Target, poly(A) polymerase from a Clostridiaceae bacterium (possibly a single domain): MKKIKIKKVNIDAFIAALDNCKGNVWLTTDEGDKYNLRSKLSQLVGLSSILKGADIVDAELLIENEEDAPILLTHLMYG

Starting binder, an antibody Fv: VH: EVQLAESGGGLVQPGGSLRLSCAASGFTLSSYFMHWVRQVTGNGLEWVSTIFRRGSTNYSDSVKGRFTVSRENAKNALFLQINGLRAGDTAVYYCARLDFPDDVLSELWGRGTLVTVSS VL: DIQMTQSPSSLSASLGDRVTITCRASQTTISVLNWYQQKPGKAPKLLIYGTSNLEIGVPSRFSGSGSGTDFTLTISSLQPEDFATYYCQQLTLGLRWTFGQGTRLEIK

Backbone model:
């Protein structure tokens, strides 16, 4: 399992990358909530909670399958 | 028992104001995203506003600038301040919980409170 | 702005009929499509979330399908308790809600 702090996200590219992941990817918020981004409803609710206009509040990804990390990192850190 | 109860509706003149309340029991209101949704008599449903767990807010374009949603955690209550009322704001106003905390769908509605804006 | 158009606006059907209600979004976006049932004097009730997932306690005669801009709600065998108005609802980024106009379902 790998933890990644996120600062900026390209929403369309990130969602596309999630579709290519093999394991669960959890979004955790500074409020302590977890959203499994493999579910479209959980994905929408979770992403809505961290996007405030163009900015991102503090959030982390928990990537269960470490093979998924390079795919996601390519689209996350690029703000 | 888990429930939501709206109050504060009534008859008001155009341009007037009301403060709607939504009391939550059986759960902590600030642990969920909460919403106001209204139903115009003889018409369908219209979303009004959402308050996020951390307190940020979002509004429909039709009420933005006139309506303010807020939360008082000590009272476990949600509020909607509705100002500059027009005939088109006449509706039953519902308080709703719709959230997906920890991957568990949480959906609950109150019974609504009627706001009537006289002509 | 996204517009949601339901068809038909009203429908008469006999008990046991298969009923289909459609919902069309004016454009595609990152969203989730839900279906609600509302009986007179009651708050709306979630039937289906995320296009095809039945909410707990909803009878299996209800089903949802669709993709892109076109979605359907189907009742496979109409029962007396299914008289209601049905709404599609799109939930979009920022937790914004858009409802269809509603479909009133009546017994013939």
């Amino acid at each position: 399992m790998k933890k990644i702090k996120i600062k900026k996200v390209n929403i369309d590219a990130f969602i596309a990358a999630l579709d290519n992941c093999k394991g669960n990817v959890w979004l955790t918020t500074d409020e302590g909530d977890k959203y499994n981004l493999r579910s479209k409803l959980s994905q929408l609710v979770g992403l809505s909670s961290i996007l405030k206009g163009a900015d991102i509040v503090d959030a982390e990804l928990l990537i269960e399958n470490e093979e998924d990390a390079p795919i996601l990192l390519t689209h996350l850190m690029y703000g | 028992e888990v429930q939501l109860a709206e109050s504060g509706g009534g008859l008001v003149q155009p341009g007037g104001s009301l403060r709607l309340s939504c009391a939550a029991s059986g759960f902590t209101l600030s642990s969920y995203f909460m919403h106001w949704v209204r139903q115009v008599t003889g018409n369908g449903l219209e979303w009004v506003s959402t308050i996020f767990r951390r307190g940020s807010t979002n509004y429909s374009d039709s009420v933005k600038g006139r309506f303010t949603v807020s939360r008082e955690n000590a009272k476990n209550a949600l509020f909607l301040q509705i100002n500059g009322l027009r005939a088109g704001d006449t509706a039953v106003y519902y308080c709703a919980r719709l959230d997906f905390p920890d991957d568990v769908l949480s959906e609950l509605w109150g019974r609504g409170t009627l706001v009537t804006v006289s002509s | 702005d996204i517009q949601m158009t339901q068809s038909p606006s009203s429908l008469s059907a006999s008990l046991g009929d298969r009923v289909t209600i459609t919902c069309r979004a004016s454009q595609t976006t990152i969203s989730v499509l839900n279906w609600y049932q509302q009986k007179p004097g009651k708050a709306p009730k979630l039937l289906i979330y995320g296009t095809s997932n039945l909410e707990i306690g909803v009878p299996s005669r209800f089903s949802g399908s669709g993709s892109g801009t076109d979605f359907t709600l189907t009742i496979s065998s109409l029962q007396p308790e299914d008289f209601a108005t049905y709404y599609c609802q799109q939930l979009t980024l920022g937790l914004r809600w858009t409802f269809g106009q509603g479909t009133r379902l009546e017994i013939k």

The site combined a largely hydrophobic helical surface (I11, I15 and K40 to S49) with a more polar strand and loop region around D33 and Y35. In the starting design, the light chain and the heavy chain's phenylalanines covered the helices, while heavy-chain arginines paired with the acidic D30, E31 and D33.

Binder residues carry the prefix H: or L: and are numbered sequentially along each chain, not by an antibody scheme. Unprefixed residues belong to the target. Every structure and binding outcome here was computed rather than measured.

## Trial 1: H:F100Q + H:E107G + L:L95M

The predicted effect of H:F100Q + H:E107G + L:L95M on affinity was negligible. In CDR-H3, H:F100 had packed on L41 and S42, whereas the polar glutamine found no steady partner. Position H:107 made no lasting contact before or after. In CDR-L3, the methionine kept the leucine's contact with S48 but lost V45. The starting design remained the running best.

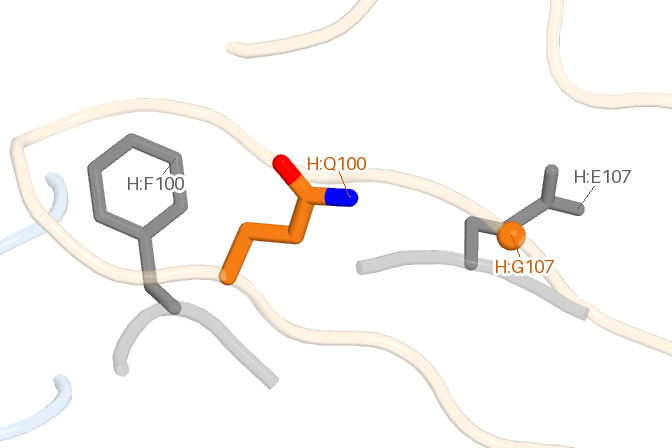
H:F100Q and H:E107G, with the old binder laid onto the new pose, old side chains gray and new ones orange; target residues, blue in close-ups, are too distant to be drawn. Dashes in these pictures mark polar contacts in a single prediction; a bond that most other predictions lack is treated as absent in the text.

## Trial 2: L:L95M

Following L:L95M alone, the complex showed improved predicted binding. The methionine packed on V45 and S48, as the leucine had. Elsewhere, H:D99 gained a hydrogen bond to Y35, H:P101 packed on D33, and H:D102 added a hydrogen bond to the K34 backbone. The more flexible side chain may have let CDR-H3 settle against the strand. The change was carried forward.

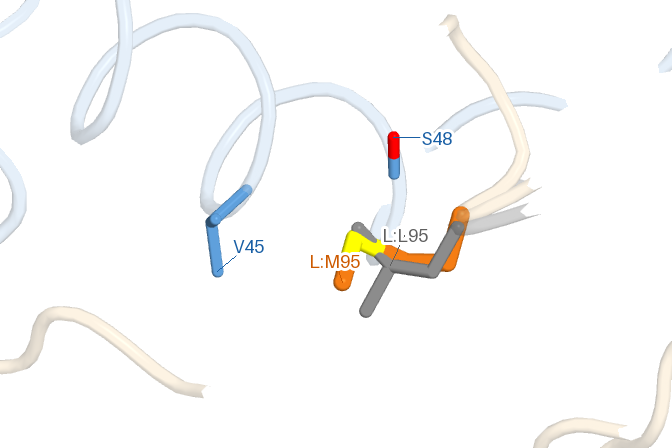
L:L95M with target residues V45 and S48.

## Trial 3: H:F100Y + L:L91V

Against the running best, the H:F100Y + L:L91V variant lost on predicted affinity. The tyrosine kept L41 and exchanged S42 for V45, while the shorter valine in CDR-L3 still reached L44. A hydroxyl on a greasy surface or looser packing on L44 could have been costly, but the trial did not separate the two.

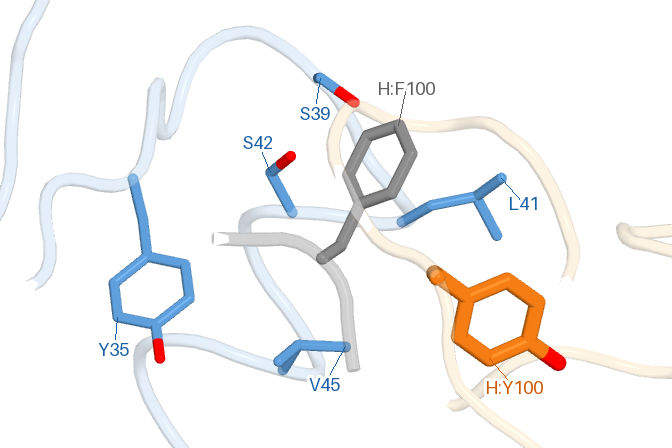
H:F100Y with target residues Y35, S39, L41, S42 and V45.

## Trial 4: L:Y49W

L:Y49W was flagged for a predicted loss of affinity. This framework tyrosine had packed on L41, which the tryptophan only grazed. H:R54 gained a salt bridge to E31, but the contacts of H:D99 with Y35, H:P101 with D33 and H:F33 with S49 disappeared. The larger ring probably fitted poorly and shifted the Fv.

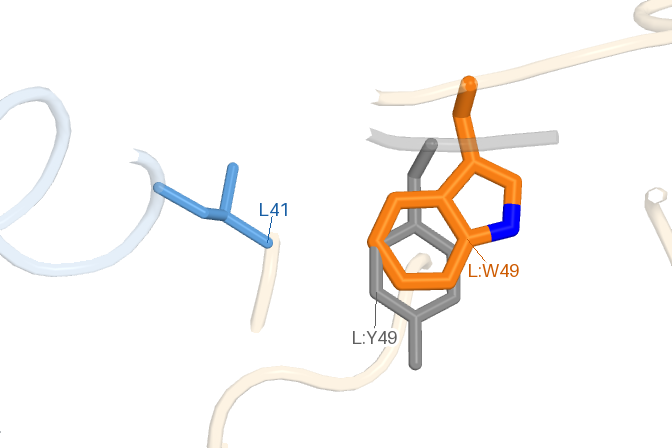
L:Y49W with target residue L41.

## Trial 5: H:E107A + L:I30Y

H:E107A + L:I30Y had no appreciable effect on predicted affinity. In CDR-L1, L:I30 had packed on I15. The tyrosine extended this packing to Q43 and L44 and hydrogen-bonded to Q43 and the L44 backbone, using both its ring and its polarity. H:A107 had no steady contact. Losses elsewhere, including the bond from H:D99 to Y35, may have offset the gains, and the running best stood.

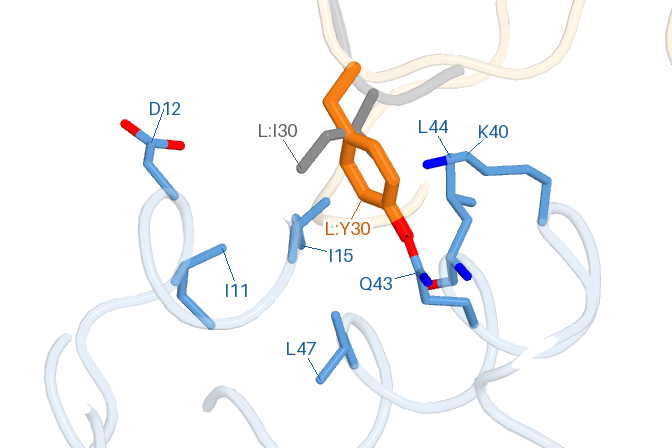
L:I30Y with target residues I11, D12, I15, K40, Q43, L44 and L47.

## Trial 6: H:R53G + H:P101R

After H:R53G + H:P101R, modelled binding was impaired. In CDR-H2, H:R53 had formed a salt bridge with D33 and a hydrogen bond to Y35, and glycine supplied neither. The new arginine in CDR-H3 took over the salt bridge and packed on Y35. Relocating the charge was apparently not enough, although removing the proline may also have loosened the loop.

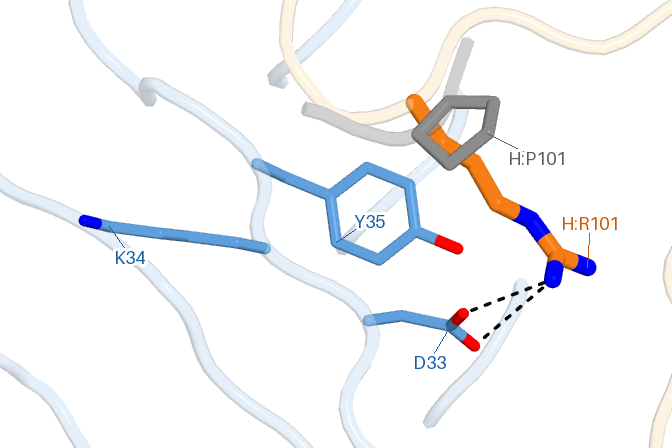
H:P101R with target residues D33, K34 and Y35.

## Trial 7: H:D102T

The H:D102T variant fell behind the running best in predicted affinity. This CDR-H3 aspartate had lain near the like-charged D33, but it had also hydrogen-bonded to the K34 backbone, in part through its own main chain. Threonine merely brushed K34, and H:P101 lost its packing on D33. The bonds to the strand seem to have been worth more than relief from the repulsion.

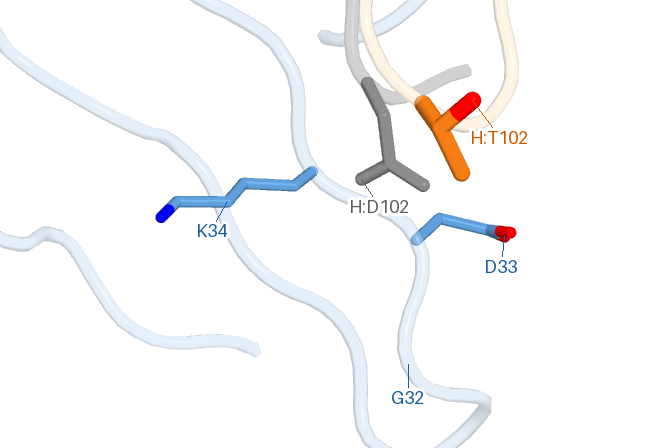
H:D102T with target residues G32, D33 and K34.

## Trial 8: H:D103H

The prediction for H:D103H flagged an affinity loss. The aspartate, also in CDR-H3, had packed on W26 and hydrogen-bonded to S42. Histidine packed on W26 and N36 but did not keep the bond. A compact carboxylate is a good acceptor for a serine hydroxyl, and the added packing apparently could not replace it.

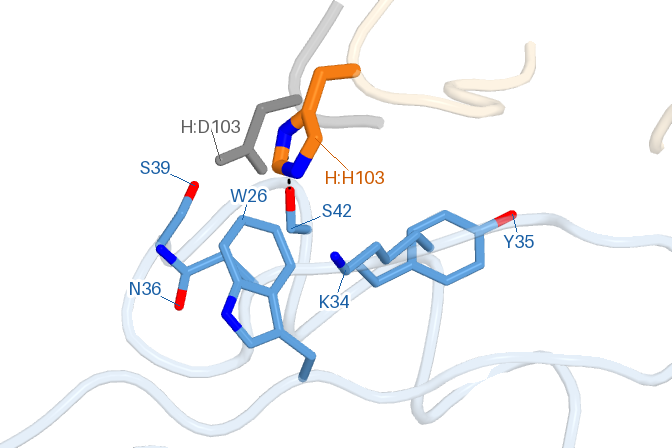
H:D103H with target residues W26, K34, Y35, N36, S39 and S42.

## Trial 9: L:L93I

The computed effect of L:L93I on affinity was detrimental. In CDR-L3, the leucine had packed on L44, whereas isoleucine lay against I11, L47 and L51. Both arrangements were hydrophobic, so the contacts offered no clear explanation. Branching nearer the backbone may have suited the loop less well.

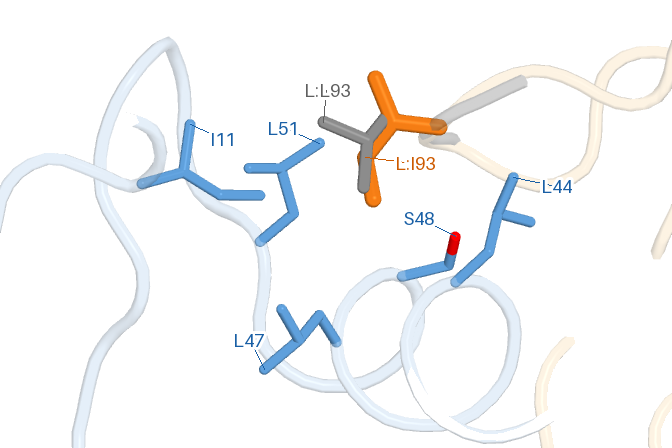
L:L93I with target residues I11, L44, L47, S48 and L51.

## Trial 10: H:F100G + H:D102G + L:I30F

Following H:F100G + H:D102G + L:I30F, predicted binding was essentially unchanged. The glycines gave up CDR-H3's packing on L41 and its bonds to K34. Meanwhile, the phenylalanine spread from I15 onto K40, Q43 and L44, and H:D103 gained a bond to S39. The larger ring may have compensated for the trimmed loop, but the variant was not adopted.

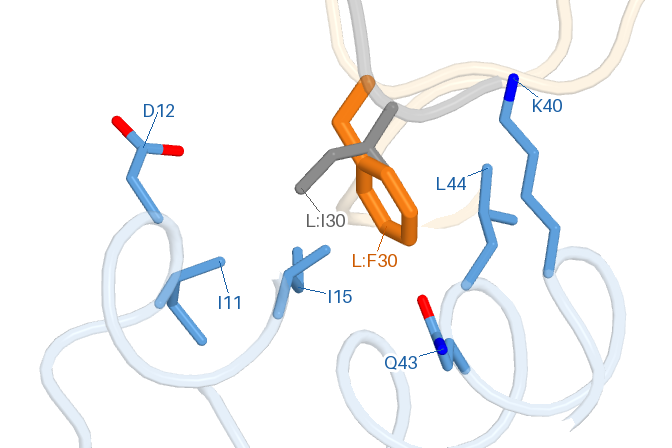
L:I30F with target residues I11, D12, I15, K40, Q43 and L44.

## Trial 11: H:D99P + L:L93D

Against the running best, H:D99P + L:L93D lost heavily on predicted affinity. The variant could not be placed reliably on the target, so its contacts were unknown. Proline removed the side chain that had bonded to Y35 and would constrain CDR-H3. Aspartate put a charge where leucine had packed on L44. Either could have disrupted the interface.

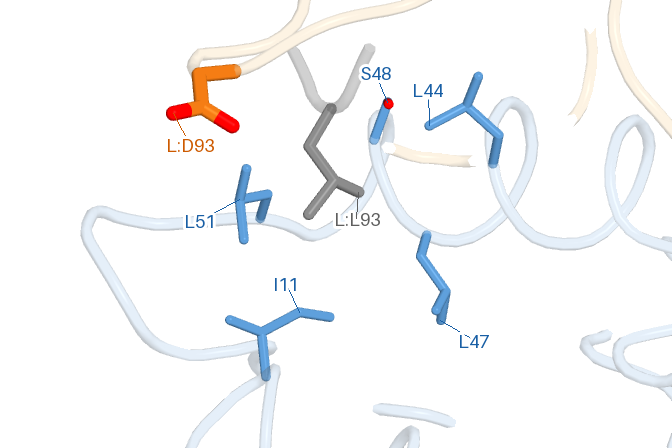
L:L93D laid onto the earlier design's pose, with target residues I11, L44, L47, S48 and L51.

## Trial 12: H:R53K + H:E107A + L:I30Y

H:R53K + H:E107A + L:I30Y was flagged for a predicted gain in affinity. The lysine kept the salt bridge to D33, though not the bond to Y35. L:Y30 packed on I15, K40, Q43 and L44 and repeated its hydrogen bonds from trial 5, while H:A107 again had no steady partner. H:R54 gained a salt bridge to E31.

Only H:R53K distinguished this variant from the tie in trial 5, so lysine tipped the balance in this background. Its slimmer tip may have kept the charge pair while giving neighboring residues more room. All three changes were carried forward.

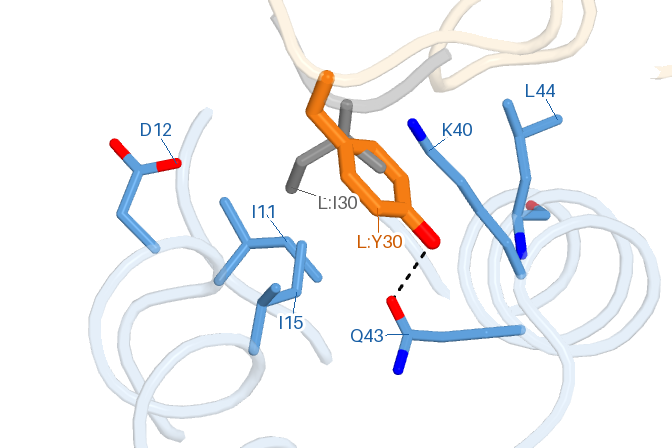
L:I30Y with target residues I11, D12, I15, K40, Q43 and L44.

## Trial 13: H:L105P + L:L93Y

H:L105P + L:L93Y had a detrimental effect on modelled affinity. In CDR-H3, proline lost the leucine's light touch on L41. The tyrosine turned loose contacts at L:93 into packing on I11 and L51, but L:S31 lost its backbone hydrogen bond to K40. The bulky ring may have displaced the light chain, or the proline may have distorted its loop.

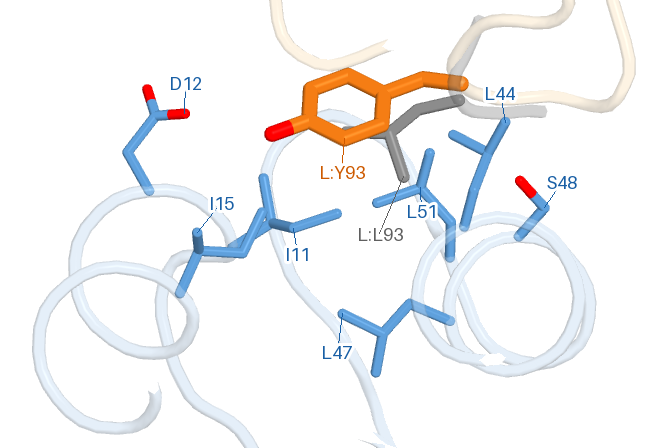
L:L93Y with target residues I11, D12, I15, L44, L47, S48 and L51.

## Trial 14: H:F33L + L:V32P

With H:F33L + L:V32P, the complex showed impaired predicted binding. In CDR-H1, H:F33 had packed on V45, which the smaller leucine only skimmed. The proline in CDR-L1 retained K40, L41 and L44, but nearby L:Y30 lost I15 and Q43. Proline may have reshaped that loop, and new heavy-chain bonds to Y35 did not make up the deficit.

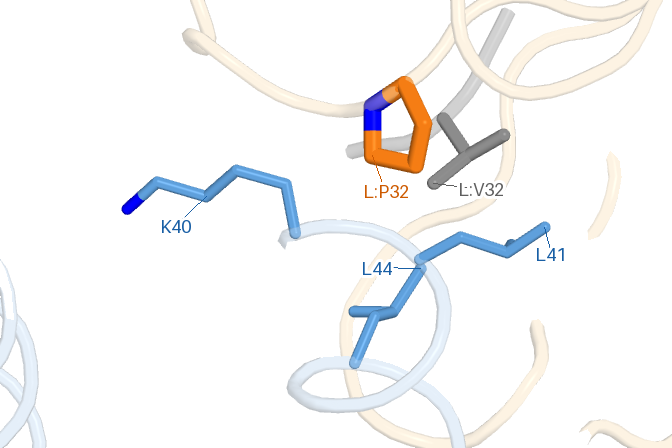
L:V32P with target residues K40, L41 and L44.

## Trial 15: H:F33L + H:D103P

The H:F33L + H:D103P variant trailed the running best in computed affinity. This time the leucine did pack on V45. H:D103 had hydrogen-bonded to S39 and S42, and proline, with no polar side chain, lost both. L:Y30 and L:S31 also lost hold of K40. Trial 8 made the missing aspartate a likely cause, although H:F33L was never tested alone.

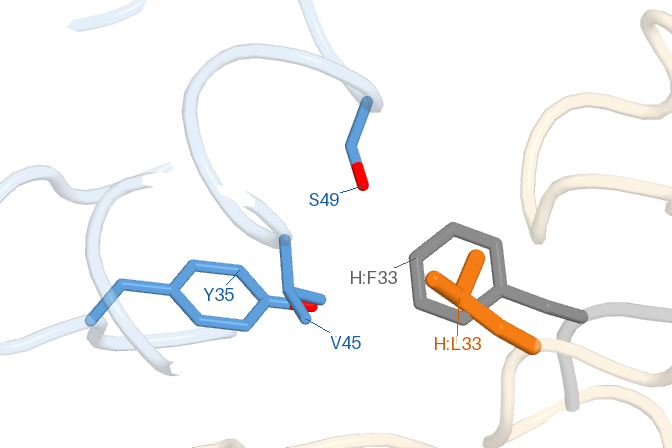
H:F33L with target residues Y35, V45 and S49.

## Trial 16: H:K53G + H:D103L

For H:K53G + H:D103L, the prediction flagged a large loss of affinity, and no trustworthy pose emerged. Glycine removed the charge that had paired with D33, and leucine put a hydrocarbon where the carboxylate had bonded to S39 and S42. Losing both polar anchors together plausibly left the heavy chain poorly positioned.

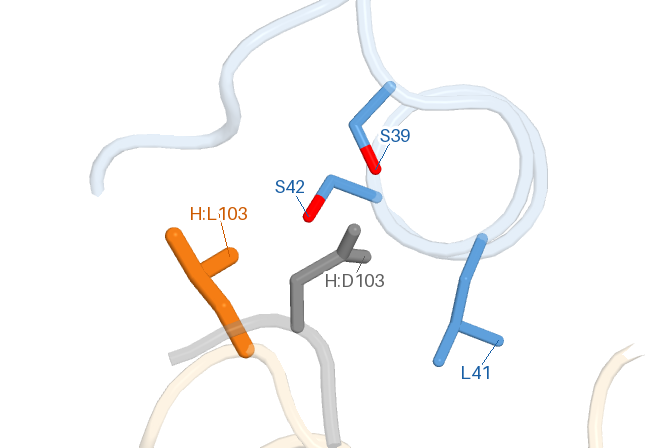
H:D103L laid onto the earlier design's pose, with target residues S39, L41 and S42.

## Trial 17: L:V32I + L:M95L

The predicted effect of L:V32I + L:M95L on affinity was beneficial. Isoleucine kept the valine's packing on K40 and L41 but not L44. The restored leucine at L:95 covered V45 and S48, just as methionine had. These contacts did not explain the gain, although the extra carbon at L:32 may have improved the fit. Neither change could be credited alone, and both were carried forward.

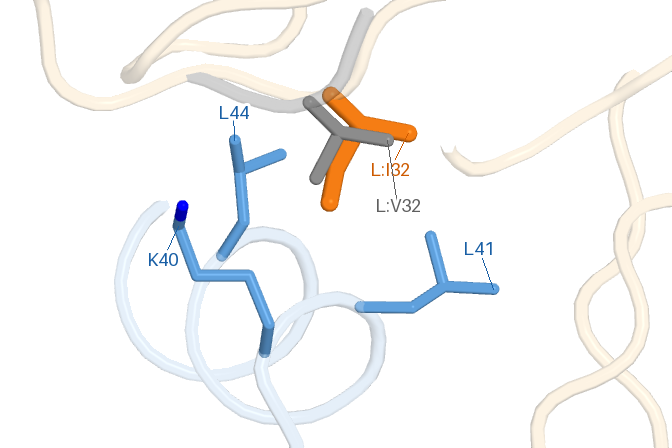
L:V32I with target residues K40, L41 and L44.

## Trial 18: H:F52R + L:G94P

Following H:F52R + L:G94P, predicted binding was severely impaired. In CDR-H2, the phenylalanine had lain across S48 and S49, and arginine replaced this packing with a hydrogen bond to the S48 backbone. In CDR-L3, proline packed on S48 but, lacking an amide hydrogen, lost the glycine's backbone bond to it. L:Y30 also moved from Q43 toward D12. Disturbing both partners of S48 probably shifted the whole pose.

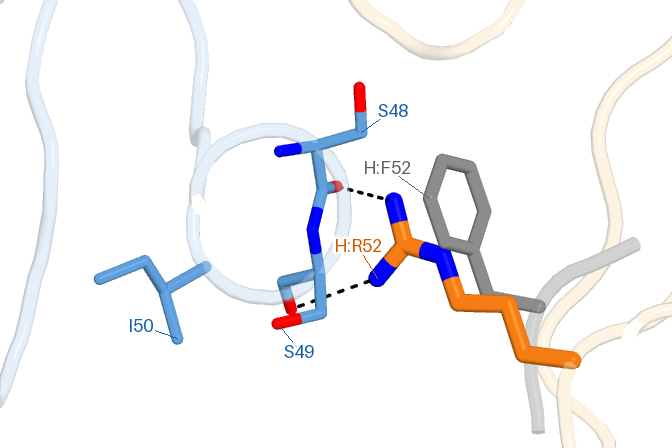
H:F52R with target residues S48, S49 and I50.

## The resulting design

The best design overall came from trial 17: VH: EVQLAESGGGLVQPGGSLRLSCAASGFTLSSYFMHWVRQVTGNGLEWVSTIFKRGSTNYSDSVKGRFTVSRENAKNALFLQINGLRAGDTAVYYCARLDFPDDVLSALWGRGTLVTVSS VL: DIQMTQSPSSLSASLGDRVTITCRASQTTYSILNWYQQKPGKAPKLLIYGTSNLEIGVPSRFSGSGSGTDFTLTISSLQPEDFATYYCQQLTLGLRWTFGQGTRLEIK

It differed from the start by H:R53K + H:E107A + L:I30Y + L:V32I, with L:95 back to leucine. Its predicted binding was far better than the starting design's, and its interface was modelled with confidence.

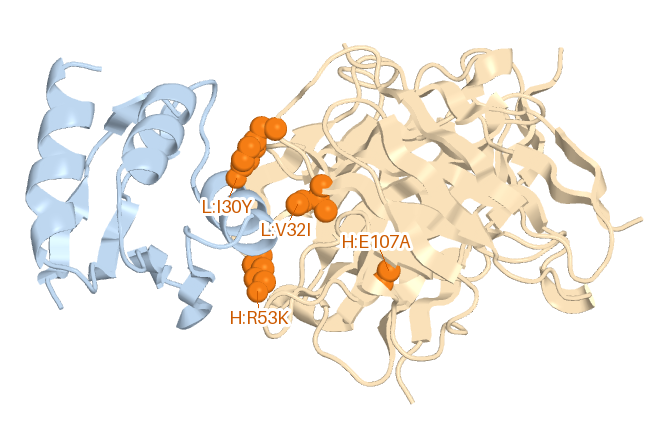
The final complex, with the target pale blue, the binder pale orange and side chains that differ from the start as orange spheres.

## What the target wanted

The predictions favored hydrophobic cover over the helical surface. H:F33 and H:F100 packed on V45, H:F100 and L:I32 on L41, L:L91 on L44, and H:F52 on S48 and S49. Leucine or methionine served at L:95, depending on the background. Position L:30 had room for an aromatic ring, and tyrosine there added hydrogen bonds to Q43 and the L44 backbone, although it was never tested alone.

Around this core, the models favored a few well-placed polar groups: a positive charge at H:53 facing D33, preferably lysine alongside L:Y30, aspartate at H:103 for S39 and S42, and glycine at L:94 for its backbone bond to S48. They also preferred leucine at L:93, tyrosine at L:49 and aspartate at H:102 over the single replacements tried.

The predictions argued against removing the polar anchors or placing a charge against the hydrophobic patch. Every variant that introduced a proline into a CDR also fared worse, though each carried a second change. Touching more target residues was no guarantee of better predicted binding, particularly when a well-placed hydrogen bond was given up in exchange.